The target is a helix-turn-helix domain from Pseudomonadota.

Target sequence: MIAGREVISSIEALMQARTLYRDANLTLGRLARRAGIPARQISGAINRTTGKNVSQYVNEFRIAEACQLLQSTDKPVAAIMFEAGFQTKSNFNREFRRVTGLSPVEWRQQKSGAA

Starting antibody Fv, numbered sequentially along each chain: VH: QVQLQQSGPGLVKPSGTLSLTCAVSGASVSDSGLWSWVRQSPGRGLEWIGGINSDGDPYYSPSLKSRVTMSVDQPKNQFSLHLTSVTAADTAVYYCARDFLGFSYWGQGTLVTVSS VL: DIQLTQSPSSLSVSVGDRVTITCRASQAIGNALAWYQQKPGKAPKLLLYAASNLQSGVPSRFSGSGSGTDFTLTISSLQPEDFATYYCQHSFDPIFFGGGTKVEIK

Co-folded model of the target and the binder:
């Protein structure tokens, strides 16, 4: 039986091509319909491959976009948070630090001046 | 190569049940994808009816949800559509299709006429 | 539900013409839009997915652009085999198709 990496690869392609993570109301059920993959297979593959739950996994795509917007634009952090698919500052700040090790402000300052 | 072959009657009486089957070759219905049905009529164009995944979890169009049932038969490598209480408004060409990053595989289409 | 409005509903054009078809969503759908070509008596054929990605085997004269609510399909130089009806489709919930644009010979 093939490992869950094929399921993960399909979900990654869908996240990148369709920007599903920007939907703040994305549920496992909606993801399963869009992917054409049973919900139990998605949640199992994510957990087995990454050790994360679905919410944490989706948030990593959101944080990756937030990092790009922080680097490439002058938009306020709060605007970037909502554009990436977060609804609350507390969730955004926690997930940002979990994924990058930095606050959003620290990340922008560190990356915008790089040589 | 993935092929979808439709079967089922093309004539259904009013108030009856429309039943169609789609046989899959070159892939398994257990594979990724939403095994789907789309219909087409002059008055409504292309209309998504719904789809079903390999676990049998269905996703139905809200406008048809009360009359639609879909199923997957893994041993036969087939999936099916049942639409109950049909009227003349259900006359259309019915397509099966696989939705996986787009509807890239389609059946040949079946004209279903609802007539006395 | 998120509606898709295609325009124009039909075009009369000549081989070699540049053809532009638009699709407008009633709410933002990111890039979750596909384009299909359909010839009489045949099933639709996927041309583009994710607004601008060309499906394997589709000629490069087809291109797509747009995000959010406004999308276009462009045929840079129409060929005789391109006379067909074109549909847009979004993959939000529930799935919805545009009304179609018939491209026919002048």
């Amino acid at each position: 039986m093939i490992a869950g990496r094929e399921v993960i690869s399909s979900i990654e392609a869908l996240m990148q091509a369709r920007t599903l993570y920007r939907d703040a109301n994305l549920t496992l059920g909606r993801l399963a319909r869009r992917a054409g993959i049973p919900a139990r297979q998605i949640s199992g593959a994510i957990n087995r491959t990454t050790g994360k739950n679905v919410s944490q996994y989706v948030n990593e795509f959101r944080i990756a976009e937030a990092c790009q917007l922080l680097q490439s634009t002058d938009k306020p952090v709060a605007a970037i948070m909502f554009e990436a698919g977060f609804q609350t500052k507390s969730n955004f700040n926690r997930e940002f630090r979990r994924v990058t090790g930095l606050s959003p402000v620290e990340w922008r300052q560190q990356k915008s001046g790089a040589a | 190569q993935v092929q979808l072959q439709q079967s089922g009657p093309g004539l259904v009486k009013p108030s009856g049940t429309l039943s169609l089957t789609c046989a899959v070759s070159g892939a398994s219905v257990s594979d990724s994808g939403l095994w789907s049905w789309v219909r087409q009529s002059p008055g409504r164009g292309l209309e998504w009816i719904g789809g079903i995944n390999s676990d049998g979890d269905p996703y139905y169009s809200p406008s048809l949800k009360s009359r639609v049932t879909m199923s997957v038969d893994q041993p036969k490598n087939q999936f099916s559509l049942h639409l109950t209480s049909v009227t003349a408004a259900d006359t259309a060409v019915y397509y099966c299709a696989r939705d996986f990053l787009g509807f890239s595989y389609w059946g040949q289409g079946t004209l279903v006429t609802v007539s006395s | 539900d998120i509606q898709l409005t295609q325009s124009p509903s039909s075009l009369s054009v000549s081989v070699g013409d540049r053809v532009t078809i638009t699709c407008r969503a009633s709410q933002a759908i990111g890039n979750a839009l596909a384009w299909y070509q359909q010839k009489p008596g045949k099933a639709p054929k996927l041309l583009l997915y994710a607004a601008s990605n060309l499906q394997s085997g589709v000629p490069s004269r087809f291109s797509g652009s747009g995000s959010g609510t406004d999308f276009t399909l462009t045929i840079s130089s129409l060929q005789p085999e391109d006379f067909a009806t074109y549909y847009c489709q979004h993959s939000f919930d529930p799935i919805f198709f545009g009304g179609g644009t018939k491209v026919e010979i002048k």

All structures and effects here are computed predictions, and none has been confirmed by experiment.

## VH Gly33Val

The VH Gly33Val variant will presumably bind far more weakly than the template, which is the starting design. Gly33, in CDR-H1, makes a backbone-to-backbone hydrogen bond with target Gly36. With valine, no reliable binding mode emerges. Such a close approach probably leaves little room for a side chain.

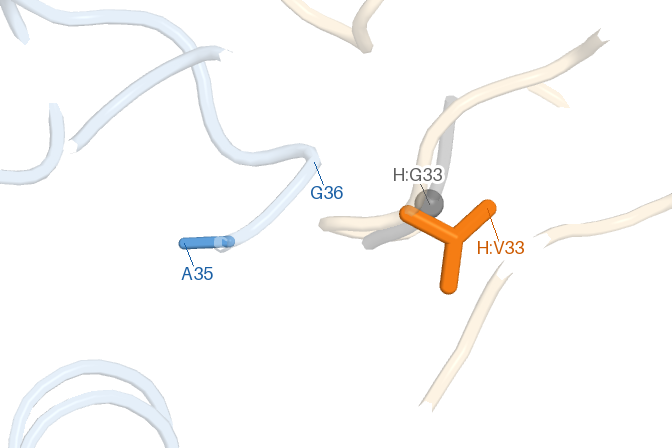
VH Gly33Val overlaid on the template's pose near target Ala35 and Gly36, with the old side chain gray, the new one orange and target residues blue. In every panel, a dashed line is a polar contact in that particular model; some don't hold up in repeat predictions, and the text doesn't count them.

## VH Leu34Asn

Next is VH Leu34Asn. Predicted call: sharply reduced binding. This CDR-H1 leucine only grazes target Arg33 and Gly36, yet the asparagine variant cannot be placed with confidence. So light a contact hardly explains the loss; leucine may help support the loop.

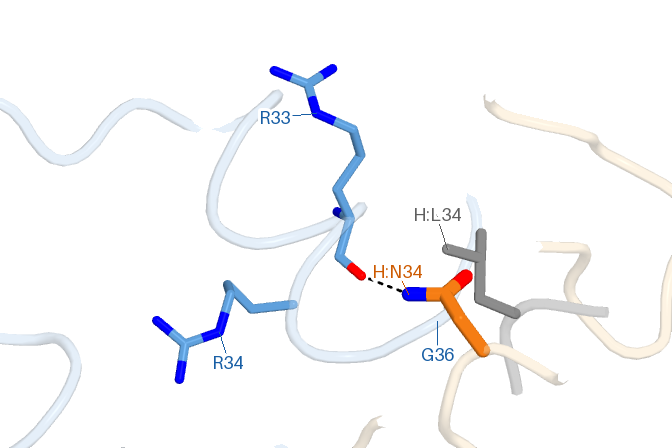
VH Leu34Asn beside target Arg33, Arg34 and Gly36.

## VH Tyr59Lys

After VH Tyr59Lys, the binder is expected to hold the target much more loosely than the template does. Tyr59 in CDR-H2 rests against target Arg33, while the lysine variant has no dependable placement. An aromatic ring is a good partner for arginine, and lysine likely swaps that for charge repulsion.

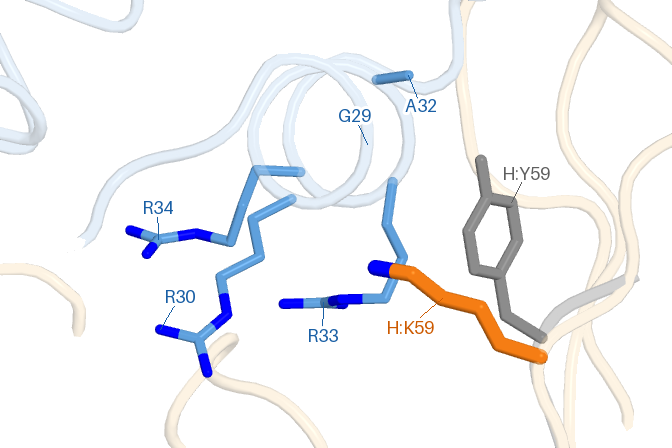
VH Tyr59Lys overlaid on the template's pose around target Arg30, Arg33 and Arg34.

## VH Leu34Pro

For VH Leu34Pro, the model gives a large loss in affinity. Leucine's light contact with target Arg33 and Gly36 again gives way to an uncertain complex. Asparagine and proline both remove a long hydrophobic side chain, which may be what keeps neighboring VH Gly33 in position.

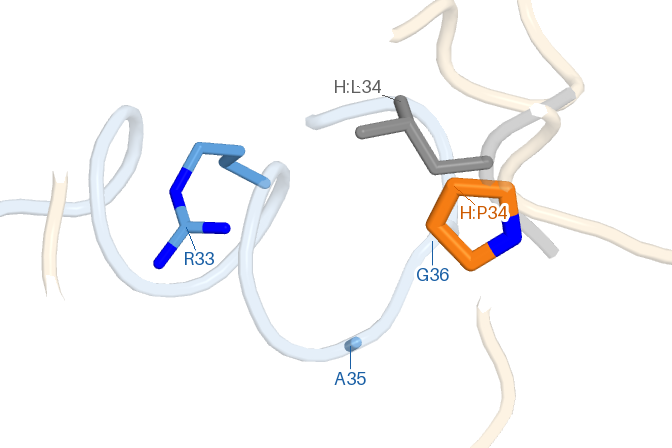
VH Leu34Pro overlaid on the template's pose near target Arg33, Ala35 and Gly36.

## VH Gly33Asn with VL Ser91Arg

Combining VH Gly33Asn and VL Ser91Arg is predicted to leave binding far below the template's. Gly33 has its backbone bond to target Gly36, and Ser91 in CDR-L3 hydrogen-bonds to target Arg18 and, through its backbone, to Arg33. The double mutant has no convincing docking. Either mutation could disturb those bonds, and this variant cannot separate them.

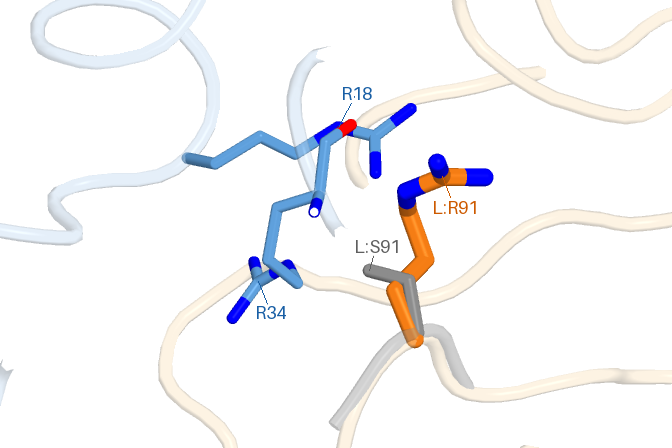
VL Ser91Arg overlaid on the template's pose near target Arg18 and Arg34.

## VH Asp57Trp

VH Asp57Trp draws a prediction of greatly reduced binding. Asp57 in CDR-H2 just brushes target Pro38, and with tryptophan the model cannot settle on a complex. The contacts say little about why, though a bulky ring may not fit, or a negative charge may be useful near this arginine-rich surface.

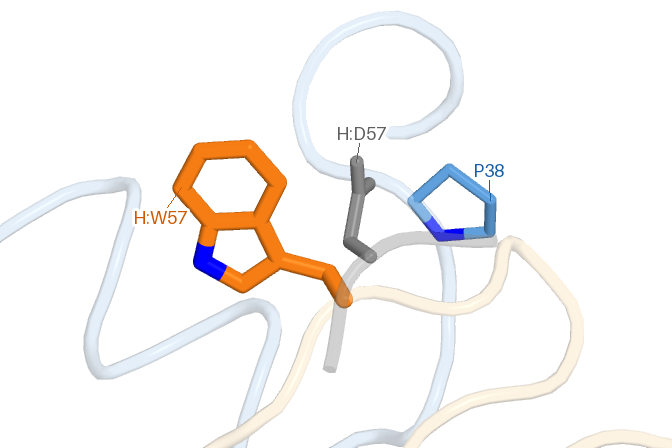
VH Asp57Trp near target Pro38.

## VL Asp93Ser

With VL Asp93Ser, the modelled grip is much looser than the template's. Asp93 in CDR-L3 lies against target Arg33 and forms a salt bridge with it. Serine cannot supply the charge, which plausibly explains why no trustworthy binding mode remains.

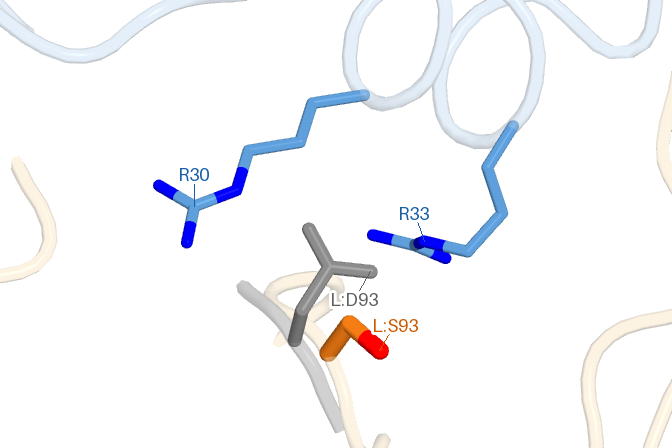
VL Asp93Ser overlaid on the template's pose beside target Arg30 and Arg33.

## VL Ser91Arg

Tested alone, VL Ser91Arg shows a steep drop in computed affinity. Serine's bonds to target Arg18 and Arg33 give way to an unresolved interface, probably because a long, positive side chain is pushed among the target's arginines. This mutation would be enough to account for the earlier double mutant, so Gly33Asn remains untested by itself.

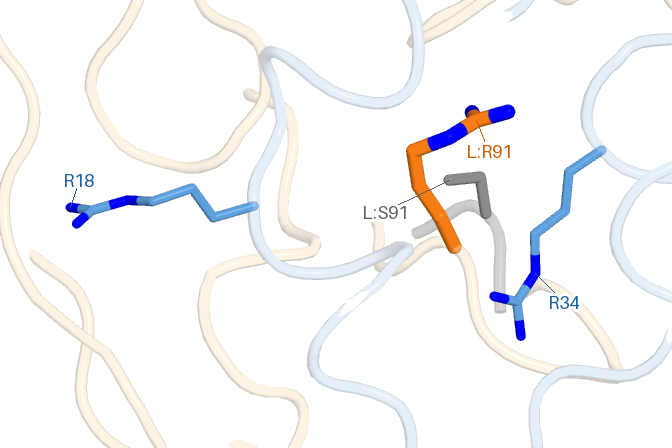
VL Ser91Arg beside target Arg18 and Arg34.

## VL Ser91Leu

VL Ser91Leu will presumably bind much more weakly than the template. Leucine cannot replace serine's hydrogen bond to target Arg18, and the variant finds no reliable placement. Since leucine is neutral, repulsion cannot be the whole story here. The position seems to need a compact side chain that accepts hydrogen bonds.

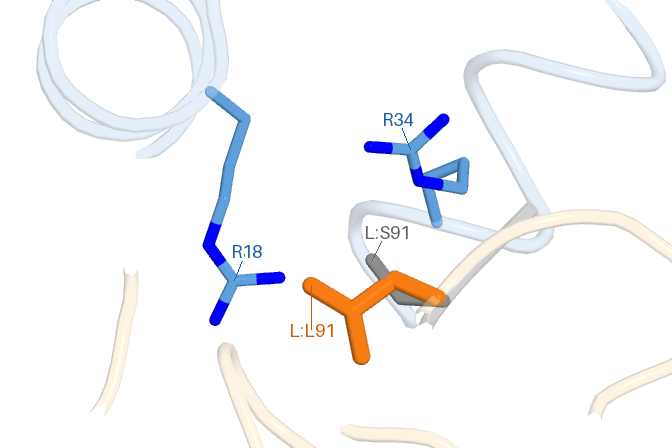
VL Ser91Leu overlaid on the template's pose near target Arg18 and Arg34.

## VH Tyr59Ile with VL Ala32Pro

Now VH Tyr59Ile together with VL Ala32Pro. Predicted call: a major reduction in binding. Tyr59 leans on target Arg33, and Ala32 in CDR-L1 skims target Arg34. After both mutations the docking is uncertain. Losing the ring fits the lysine result, but proline could also distort CDR-L1.

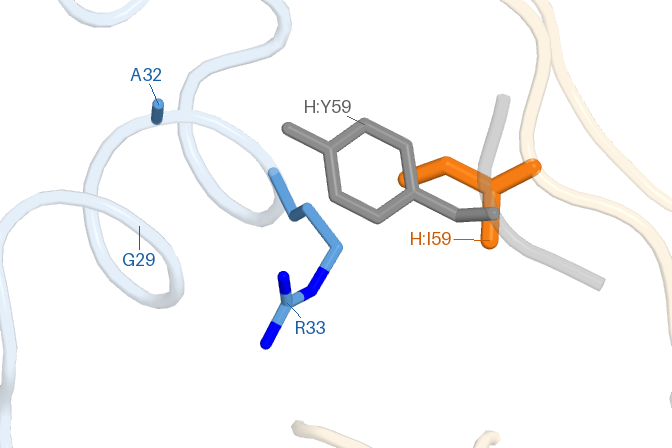
VH Tyr59Ile near target Gly29, Ala32 and Arg33.

## VH Tyr59Asn with VL Phe92Leu

After VH Tyr59Asn and VL Phe92Leu, the binder is expected to hold on far more loosely. The template sets Tyr59 against target Arg33 and Phe92, in CDR-L3, against target Arg34. Without these rings no credible complex appears. Every Tyr59 replacement so far accompanies a large predicted loss, so Phe92Leu need not be responsible.

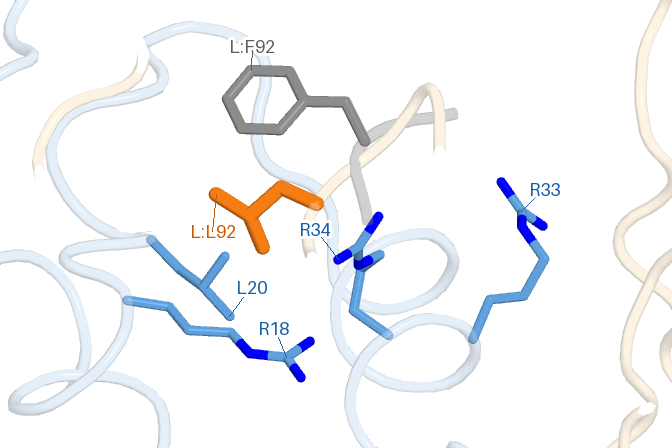
VL Phe92Leu among target Arg18, Leu20, Arg33 and Arg34.

## VH Ser30Pro

VH Ser30Pro gives a gain in predicted affinity. Neither residue at this CDR-H1 position makes steady contact with the target, but its neighbors change. VH Gly33 adds a backbone-to-backbone bond with target Ala35, and VH Asp31 reaches target Ile2, although it also comes near the like-charged target Glu6. Proline probably steadies the loop in a shape that suits the target. This variant becomes the template.

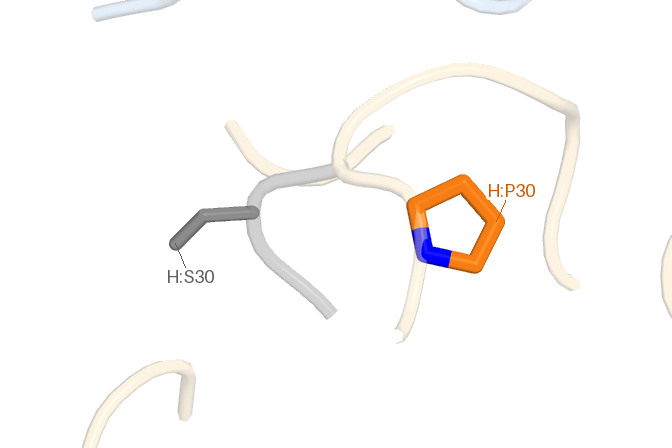
VH Ser30Pro with the earlier binder overlaid on the new pose, and no target residue close enough to draw.

## VH Asn53Asp

The VH Asn53Asp variant is predicted to bind far more weakly than the new template. Asn53 in CDR-H2 nestles against target Gly36 and Pro38, whereas the aspartate variant cannot be reliably positioned. The side chains are nearly the same shape, so the likely problem is a charge against an uncharged loop, or the loss of the amide's hydrogen-bond donor.

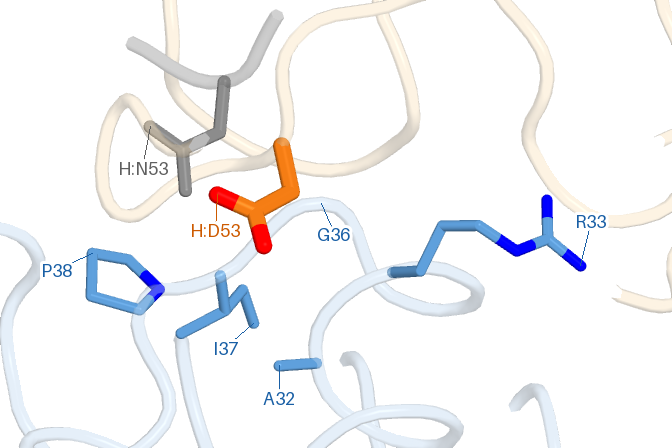
VH Asn53Asp overlaid on the template's pose near target Gly36, Ile37 and Pro38.

## VL Phe92Gln

For VL Phe92Gln, the predicted call is enhanced binding. In the current template, Phe92 sits against target Asp23. Glutamine instead hydrogen-bonds to target Arg34 and makes a backbone hydrogen bond with Arg33. VH Leu101 gains contact with target Ala17 and Arg18, and VL Asn31 moves its packing from target Thr19 to Arg18. VL Ser91 and Asp93 lose packing against target Arg34 and Arg33, respectively.

A polar amide seems to suit this charged patch better than a phenyl ring. The mutation joins Ser30Pro in the template.

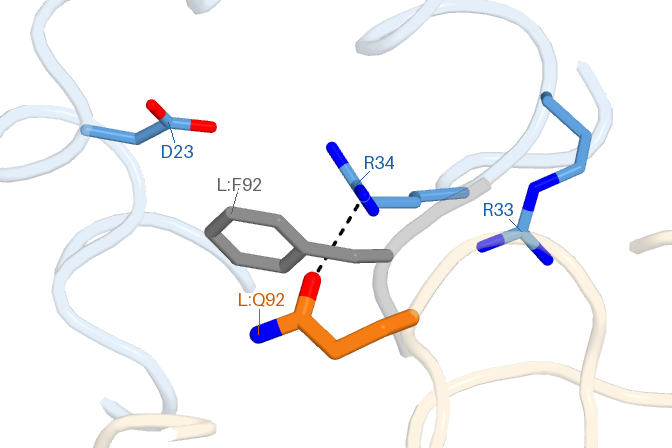
VL Phe92Gln near target Asp23, Arg33 and Arg34.

## VH Ser32Arg

After VH Ser32Arg, the modelled hold is looser than the template's. Ser32 in CDR-H1 hydrogen-bonds to target Glu6 through both side chain and backbone, and touches target Ile37. Arginine keeps the Ile37 contact but bonds to target Ser10 instead.

VL Asp93 gains a salt bridge with target Arg30, but VH Asp31 leaves target Ile2 and VH Gly33 loses its bond to target Gly36. The longer side chain probably displaces the loop, so the template keeps serine.

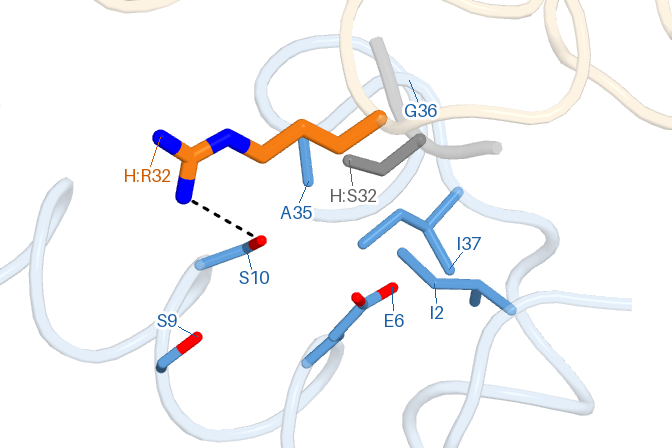
VH Ser32Arg near target Glu6, Ser10, Gly36 and Ile37.

## VH Asp55Ser with VL Ser91Asp

Together, VH Asp55Ser and VL Ser91Asp yield a gain in computed affinity. In CDR-H2, Asp55 contacts target Pro38 and forms a salt bridge with target Arg40; serine only grazes Pro38 and Gln41. VL Ser91, which in this template has a backbone bond to target Arg33, becomes an aspartate that lies against Arg34 and forms salt bridges with Arg18 and Arg34.

Elsewhere, VH Asp99 gains a salt bridge to target Arg34, VH Ser32 bonds to target Ser10, and VH Leu34 settles against target Gly36. VL Gln92 loses its hydrogen bonds, and VL Asp93 loses a salt bridge to target Arg34.

A compact acid between arginines is a plausible source of the gain and fits the arginine and leucine results, but neither mutation is tested alone. Both enter the template.

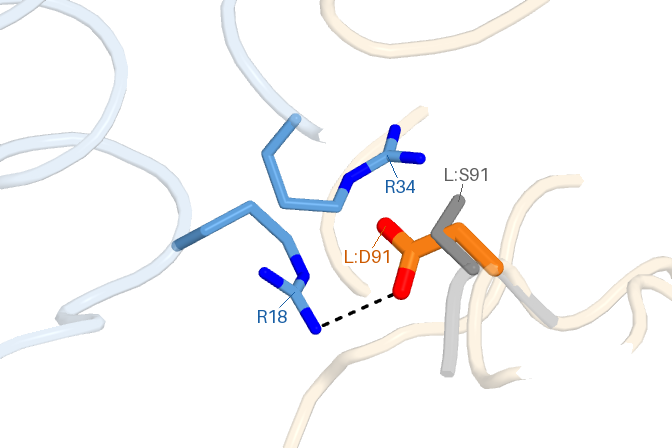
VL Ser91Asp beside target Arg18 and Arg34.

## VL Asn31Met

VL Asn31Met will presumably bind far more weakly than the template. Asn31 in CDR-L1 hydrogen-bonds to the backbone of target Ala17, and both bonds to and rests against target Arg18. Methionine merely brushes target Thr19 and Arg22.

VL Asp91 gains a backbone bond to target Arg33 and VL Asp93 a salt bridge to target Arg30. However, VH Ser32, Gly33 and Leu34 lose interactions with target Glu6, Gly36 and Arg33, respectively. The amide appears to be an anchor whose removal shifts the whole interface. The template stays unchanged.

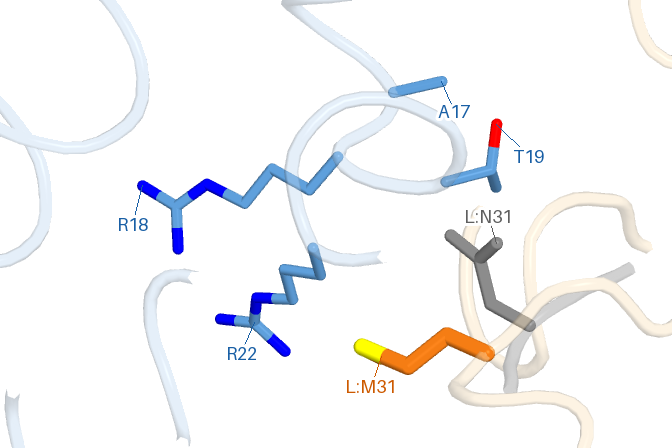
VL Asn31Met near target Ala17, Arg18, Thr19 and Arg22.

## What the target wants

The best design carries VH Ser30Pro and Asp55Ser with VL Ser91Asp and Phe92Gln. Its interface is confidently modelled, and its predicted binding is far better than that of the starting design.

Final sequence: VH: QVQLQQSGPGLVKPSGTLSLTCAVSGASVPDSGLWSWVRQSPGRGLEWIGGINSSGDPYYSPSLKSRVTMSVDQPKNQFSLHLTSVTAADTAVYYCARDFLGFSYWGQGTLVTVSS VL: DIQLTQSPSSLSVSVGDRVTITCRASQAIGNALAWYQQKPGKAPKLLLYAASNLQSGVPSRFSGSGSGTDFTLTISSLQPEDFATYYCQHDQDPIFFGGGTKVEIK

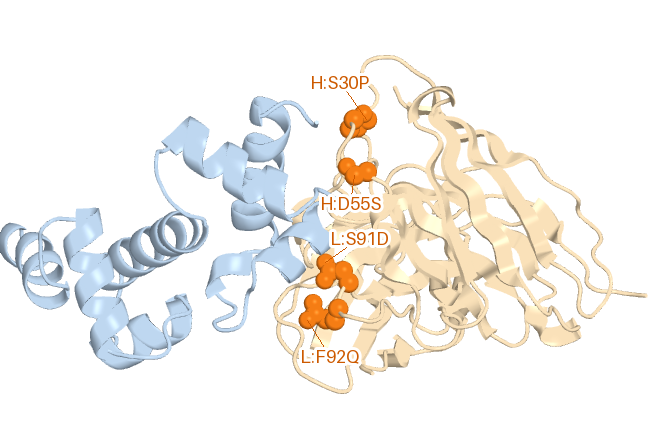
The whole final complex, with the target pale blue, the binder pale orange and side chains that differ from the start shown as orange spheres.

The predictions favor acidic and polar partners for target Arg18, Arg33 and Arg34. VL Asp91, VL Asp93 and VH Asp99 supply salt bridges, VL Asn31 supplies hydrogen bonds, and VH Tyr59 offers Arg33 an aromatic face. Glutamine is preferred to phenylalanine at VL 92, even though its own bonds do not persist.

Along target Ala35 to Pro38, the models favor a close fit: glycine at VH 33, small polar Ser32 reaching to target Glu6 and Ser10, hydrophobic Leu34, neutral Asn53, and Pro30 apparently shaping CDR-H1. In CDR-H3, Phe100 and Leu101 cover the helical patch around target Ala13, Leu14 and Ala17, though neither is mutated here.

The predictions argue against positive charges facing the arginines, hydrophobic replacements at VL 31 or 91, and extra bulk at VH 32, 33 or 57. Acids seem to help where an arginine can meet them, so avoid adding one at VH 53, against the target's uncharged loop.